User: How can a helical binder grip a site that mixes exposed leucines and phenylalanines with charged side chains? The target is zebrafish cystatin 14b, tandem duplicate 2.

Target sequence: MSEAKAGAWSNEAPVTLEVLKICLQVKETIQAKIPVNCDDFIPHTFRSQLVAGTNYLVKVFIAGDECAHVWIFQDLPCNGGKLTVPDVQFPKKFDDPLNLPKK

Starting binder: SNRMEEIRREMREFGLRFFKLIVEDMPEEVLKEAKREYEKFERKLEEAKSIKELFKIFNEGLSKFMEIYQRWEAANQ

Backbone model:
Amino acid sequence: MSEAKAGAWSNEAPVTLEVLKICLQVKETIQAKIPVNCDDFIPHTFRSQLVAGTNYLVKVFIAGDECAHVWIFQDLPCNGGKLTVPDVQFPKKFDDPLNLPKK
Amino acid sequence: SNRMEEIRREMREFGLRFFKLIVEDMPEEVLKEAKREYEKFERKLEEAKSIKELFKIFNEGLSKFMEIYQRWEAANQ
């Protein structure tokens, strides 16, 4: 048996207002992990996975056709729903698929 | 090209969805500004003649939508 049962990752879909707000809450944290000036910050698509909390993998336009793939973890409500940003991959092309994070 | 037209269509579809998300609760006076910017965005996407232009228009347009949204949201705090 793997670790505690995790939900399946959703298919890549356009961001919802909820995901947009999550990205804006951690915008400065995300931008700090990108080694260039971020001309733009436009969350575009995402995937999510229920764990003990929720993992989000978000494609964010940063500069021109360059994107970042951002892993955001939202803790359970009983833990205050705290957001952390375990990983940011940059640069990515706009059409690079959102690949699952490696263990 | 077919790739350029595919990207234009995807940007138009995403732009509309994104616009609808951010304006849902806006009052009429703010909504008028947002609608004008959306109309400019849509027109520019239609007129673009390169993939590079499409990305420039897309990024600038959606950034403007986010700016309007954040300004309105801050005013309602």

Model: It has to cover the greasy patches without burying charges that lack partners. This 77-residue minibinder approaches with helices 1 and 3. Every structure and binding outcome here is computed, and none is measured. Each mutant is compared with the template, the best design so far.

User: What does F14M do? The binder's Phe14, in helix 1, rests against the target's His44.

Model: Predicted binding is about the same, so the template stays. Methionine still meets His44, though the pose shifts and contacts rearrange elsewhere. A flexible nonpolar chain seems able to stand in for the ring.

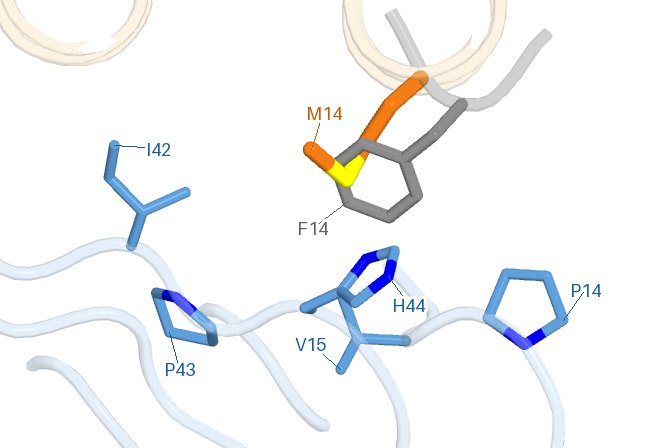
F14M near target Pro14, Val15 and His44, with the old side chain gray, the new one orange and the target's residues blue. Each close-up shows one of several predicted models, with close polar atoms joined by dashes; the text counts only contacts that most of the models share.

User: And I7P? Ile7, also in helix 1, leans on the target's Phe94.

Model: That is predicted to impair binding. Proline makes no lasting target contact and, lacking a backbone NH, probably disturbs the helix too.

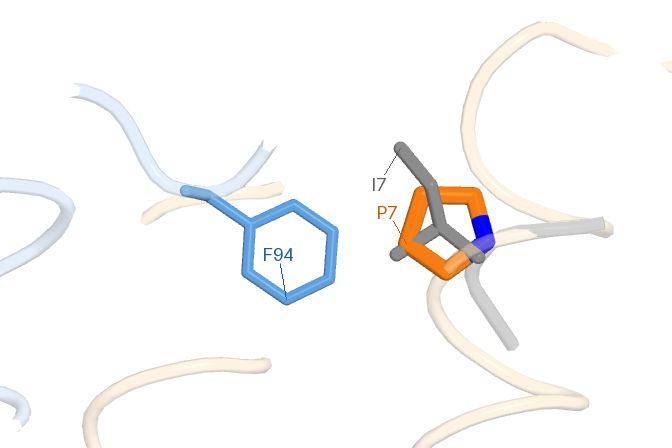
I7P beside target Phe94.

User: In helix 3, Phe55 nestles among the target's Phe61, Gly64, Asp65 and Phe94. What about F55N?

Model: The replacement is predicted to impair binding severely, and no reliable pose emerges. A small polar amide is likely a poor substitute beside the target's aromatic rings.

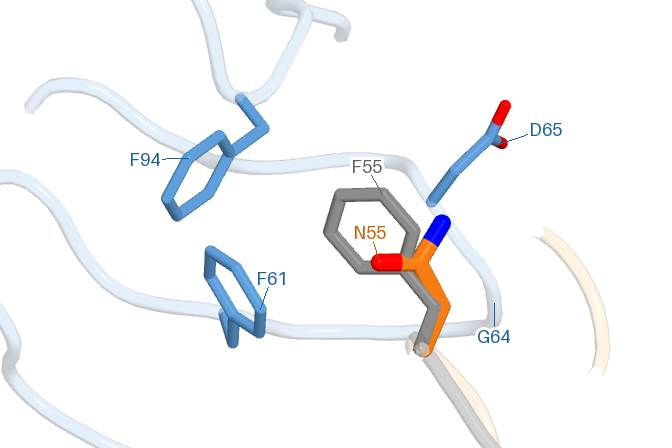
F55N with target Phe61, Gly64, Asp65 and Phe94.

User: Take N59R with E73Y. In helix 3, Asn59 touches the target's Asp40 and hydrogen-bonds to its Gly64 backbone, while Glu73 grazes its Lys21.

Model: The pair leaves predicted binding essentially unchanged and is not kept. Arg59 forms a salt bridge with Asp40 and retains the backbone bond, and Tyr73 lies against Lys21. Exposure to water may limit what these contacts are worth.

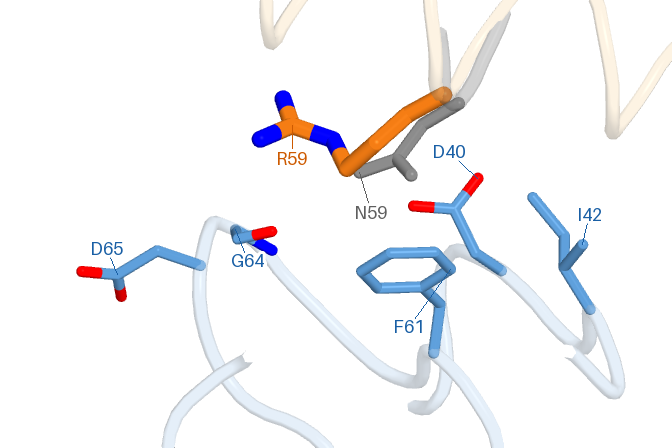
N59R near target Asp40 and Gly64.

User: What of F55R, replacing the ring beside target Phe61, Asp65 and Phe94?

Model: It is predicted to impair binding greatly, leaving the pose uncertain. Asp65 offers an opposite charge, but that presumably cannot repay the lost nonpolar packing.

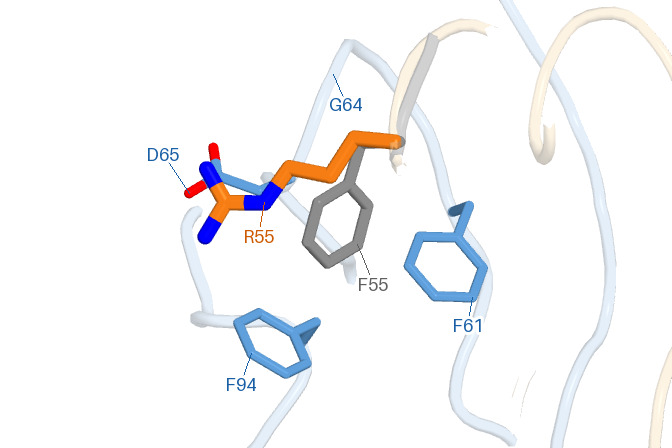
F55R laid onto the earlier design's pose, with target Phe61, Asp65 and Phe94.

User: How about L62V with S63I? In helix 3, Leu62 touches the target's Ile42, and Ser63 hydrogen-bonds to its Asp40.

Model: Together they are predicted to impair binding, with no trustworthy pose. Valine has less reach and isoleucine lacks the hydroxyl, so either could be responsible.

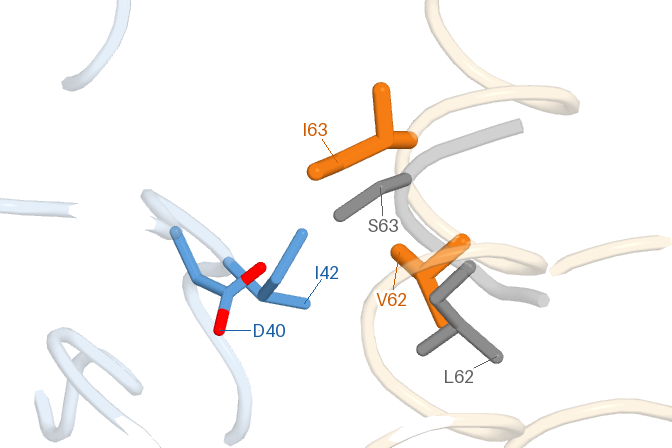
L62V and S63I near target Asp40 and Ile42.

User: Met66, in helix 3, lies across the target's Leu20, Ile42 and Pro43. How does M66Y fare?

Model: This mutant is predicted to impair binding. Tyrosine reaches Leu17, Leu20, Lys21 and Leu24 on the target's helix but leaves Ile42 and Pro43. Despite its broad contact, the ring may fit poorly between helix and strand.

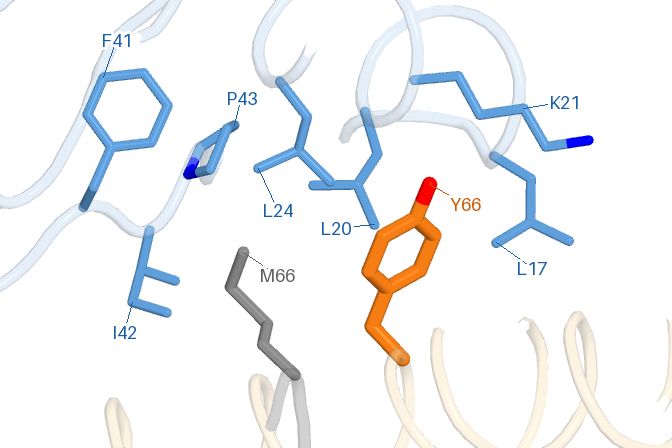
M66Y among target Leu17, Leu20, Lys21, Leu24 and Ile42.

User: And L62Y, where leucine meets the target's Ile42?

Model: Tyrosine here is predicted to impair binding, and the binder cannot be placed reliably. The rigid ring may be too bulky for this spot.

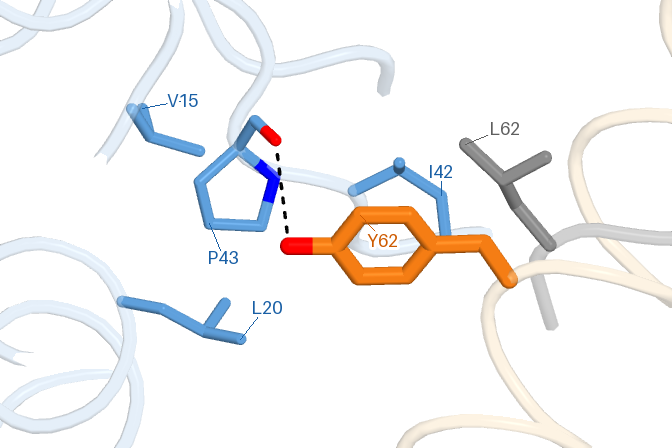
L62Y near target Leu20 and Ile42.

User: What happens with F55H, at the contact with target Phe61 and Phe94?

Model: Histidine is predicted to impair binding sharply, and no dependable pose results. It is aromatic but smaller and more polar, so a ring alone apparently does not suffice.

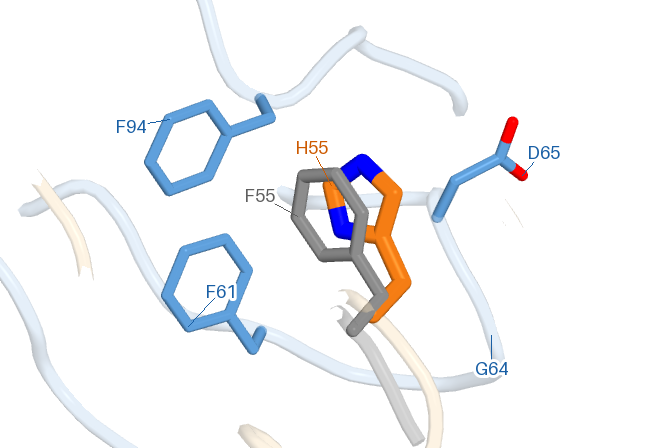
F55H with target Phe61 and Phe94.

User: What about M66D, where methionine covers target Leu20, Ile42 and Pro43?

Model: The change is predicted to impair binding heavily, with the pose unresolved. A carboxylate would probably shed water here without gaining a polar partner.

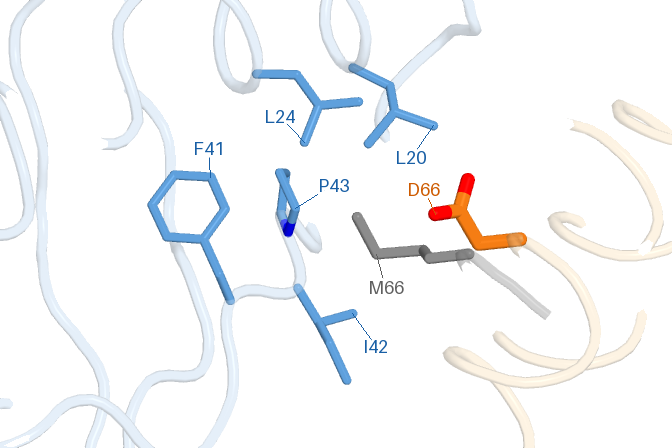
M66D near target Leu20, Ile42 and Pro43.

User: How does F55I do in place of the ring against target Phe61 and Phe94?

Model: It is predicted to impair binding, though less than the polar replacements, and its pose is also uncertain. Isoleucine's greasiness may partly compensate, but it lacks the flat face.

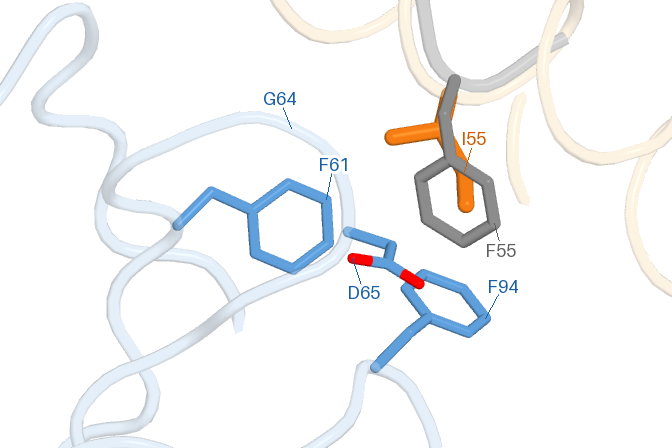
F55I with target Phe61 and Phe94.

User: Consider M11F with F18M, both in helix 1. Met11 has no consistent target contact, and Phe18 touches the target's Leu20.

Model: This combination is predicted to improve binding and becomes the template. Phe11 reaches the target's Phe61 and Phe94, and Met18 still meets Leu20, while the binder's Met66 loses Ile42 and Pro43. The added aromatic packing is a plausible cause, but neither replacement is tested alone.

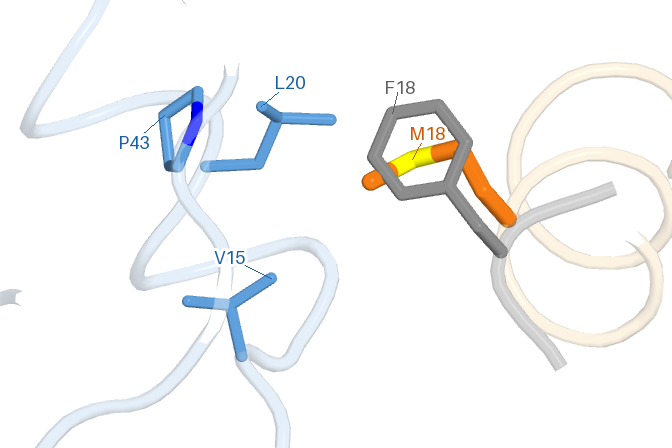
F18M near target Val15, Leu20 and Pro43.

User: In this template, Met66 touches the target's Leu20 and Leu24. What does M66I do?

Model: It is predicted to improve binding greatly, and it is carried forward. Ile66 keeps Leu24 and exchanges Leu20 for Ile42, linking the target's helix and strand. A compact, branched hydrocarbon likely suits this space better than flexible methionine, bulky tyrosine or charged aspartate.

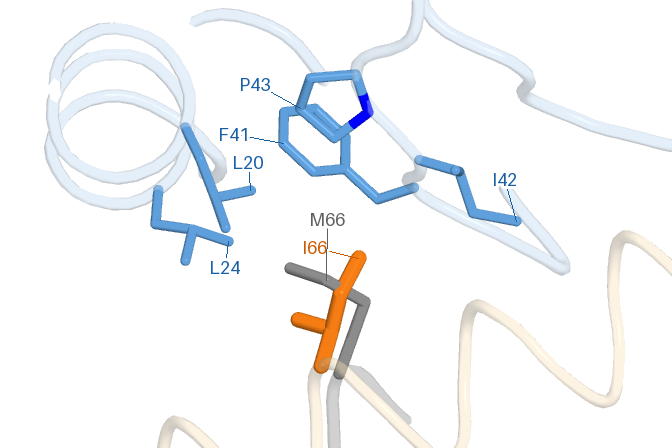
M66I among target Leu20, Leu24 and Ile42.

User: And I22T with F55L? Ile22, in helix 1, only brushes the target's Leu20, and Phe55 contacts its Phe61, Gly64, Asp65 and Phe94.

Model: The pair is predicted to impair binding. Thr22 remains marginal, and Leu55 retains just Asp65 and Phe94. The binder's Phe11 also loses Phe61, and Met18 loses Leu20. The aromatic cluster seems to loosen, though threonine may contribute.

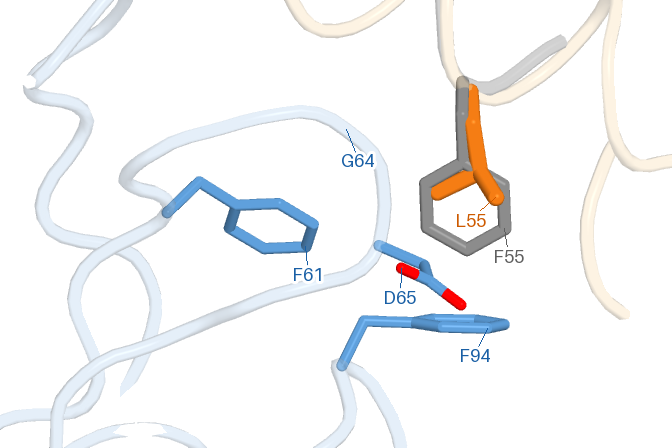
F55L with target Phe61, Asp65 and Phe94.

User: What about F55A with L62V, at the contacts with the target's Phe61 and Phe94 patch and its Ile42, respectively?

Model: They are predicted to impair binding severely. Val62 still touches Ile42, but Ala55 holds no stable contact, and several helix 1 contacts disappear. A gap left by the ring is a likely cause, though not an isolated one.

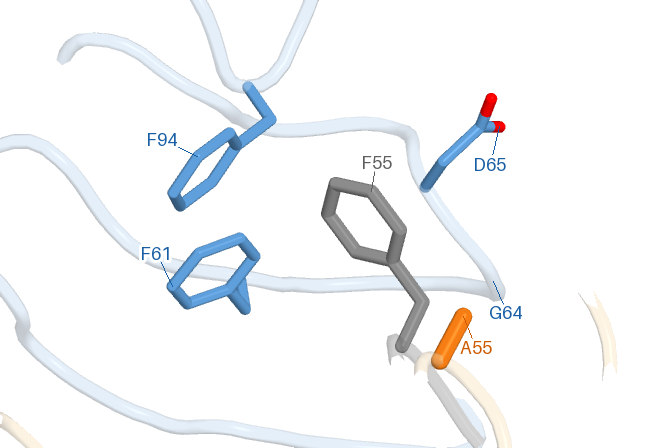
F55A with target Phe61 and Phe94.

User: How do F14T and M18W fare? Phe14 now touches the target's Val15 and His44, and Met18 its Leu20.

Model: This mutant is predicted to impair binding. Thr14 keeps only His44, and Trp18 covers Val15 and Leu20, while the binder's Phe11 loses Phe61 and Phe94. Redistributing bulk may shift helix 1 away from those rings.

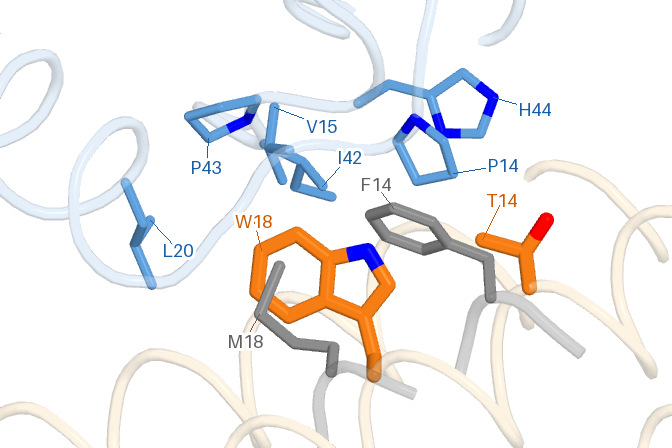
F14T and M18W near target Val15, Leu20 and His44.

User: Arg17, in helix 1, rests on the target's Pro14 and hydrogen-bonds to its Val15 backbone. What of R17H?

Model: Histidine is predicted to improve binding, so it joins the template. It makes the same contacts as arginine, which leaves the gain unexplained by contacts alone.

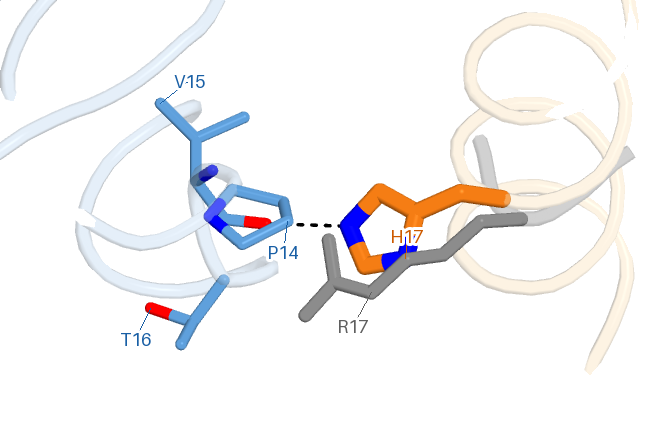
R17H beside target Pro14, Val15 and Thr16.

User: And F11Y with F55Y? Here Phe11 touches the target's Phe94, and Phe55 its Phe61, Asp65 and Phe94.

Model: The two tyrosines are predicted to impair binding drastically. Tyr11 scarcely reaches Phe61, and Tyr55 retains only Asp65. The hydroxyls may crowd the cluster or be costly to bury, but their effects cannot be separated.

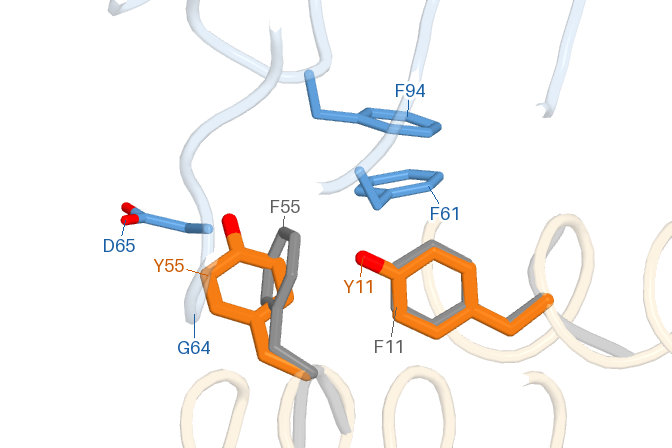
F11Y and F55Y with target Phe61, Asp65 and Phe94.

User: Which design comes out best overall?

Model: The one carrying M11F, R17H, F18M and M66I. It is predicted to bind far better than the start, with a confidently modelled interface.

Final binder: SNRMEEIRREFREFGLHMFKLIVEDMPEEVLKEAKREYEKFERKLEEAKSIKELFKIFNEGLSKFIEIYQRWEAANQ

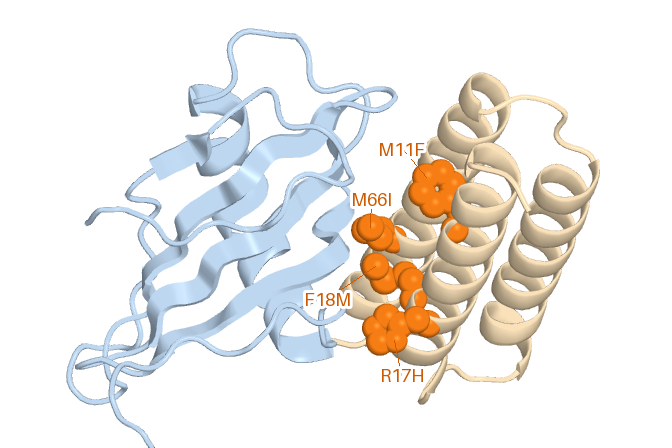
The final complex, with the target pale blue, the binder pale orange and side chains that differ from the start as orange spheres.

User: What does this target want from a binder?

Model: The predictions favor well-fitted nonpolar side chains on two patches. At the target's Phe61 and Phe94, they favor phenylalanine at binder position 55, supported by Ile7 and Phe58, and probably Phe11, which arrives together with Met18. Around the target's Leu20, Leu24 and Ile42, they favor isoleucine at binder position 66 and leucine at 62, with Met18 and Tyr69 nearby.

Along the target's Pro14 and Val15, histidine is preferred to arginine at binder position 17, and position 14 tolerates methionine in the starting design. The binder's Asn59 and Ser63 meet the target's Asp40, and its Arg3 pairs with Asp95, though none is tested alone.

The predictions argue against polar, charged or aliphatic substitutes for Phe55, tyrosines at 11 and 55 together, tyrosine at 62 or 66, aspartate at 66, and proline at 7 in helix 1.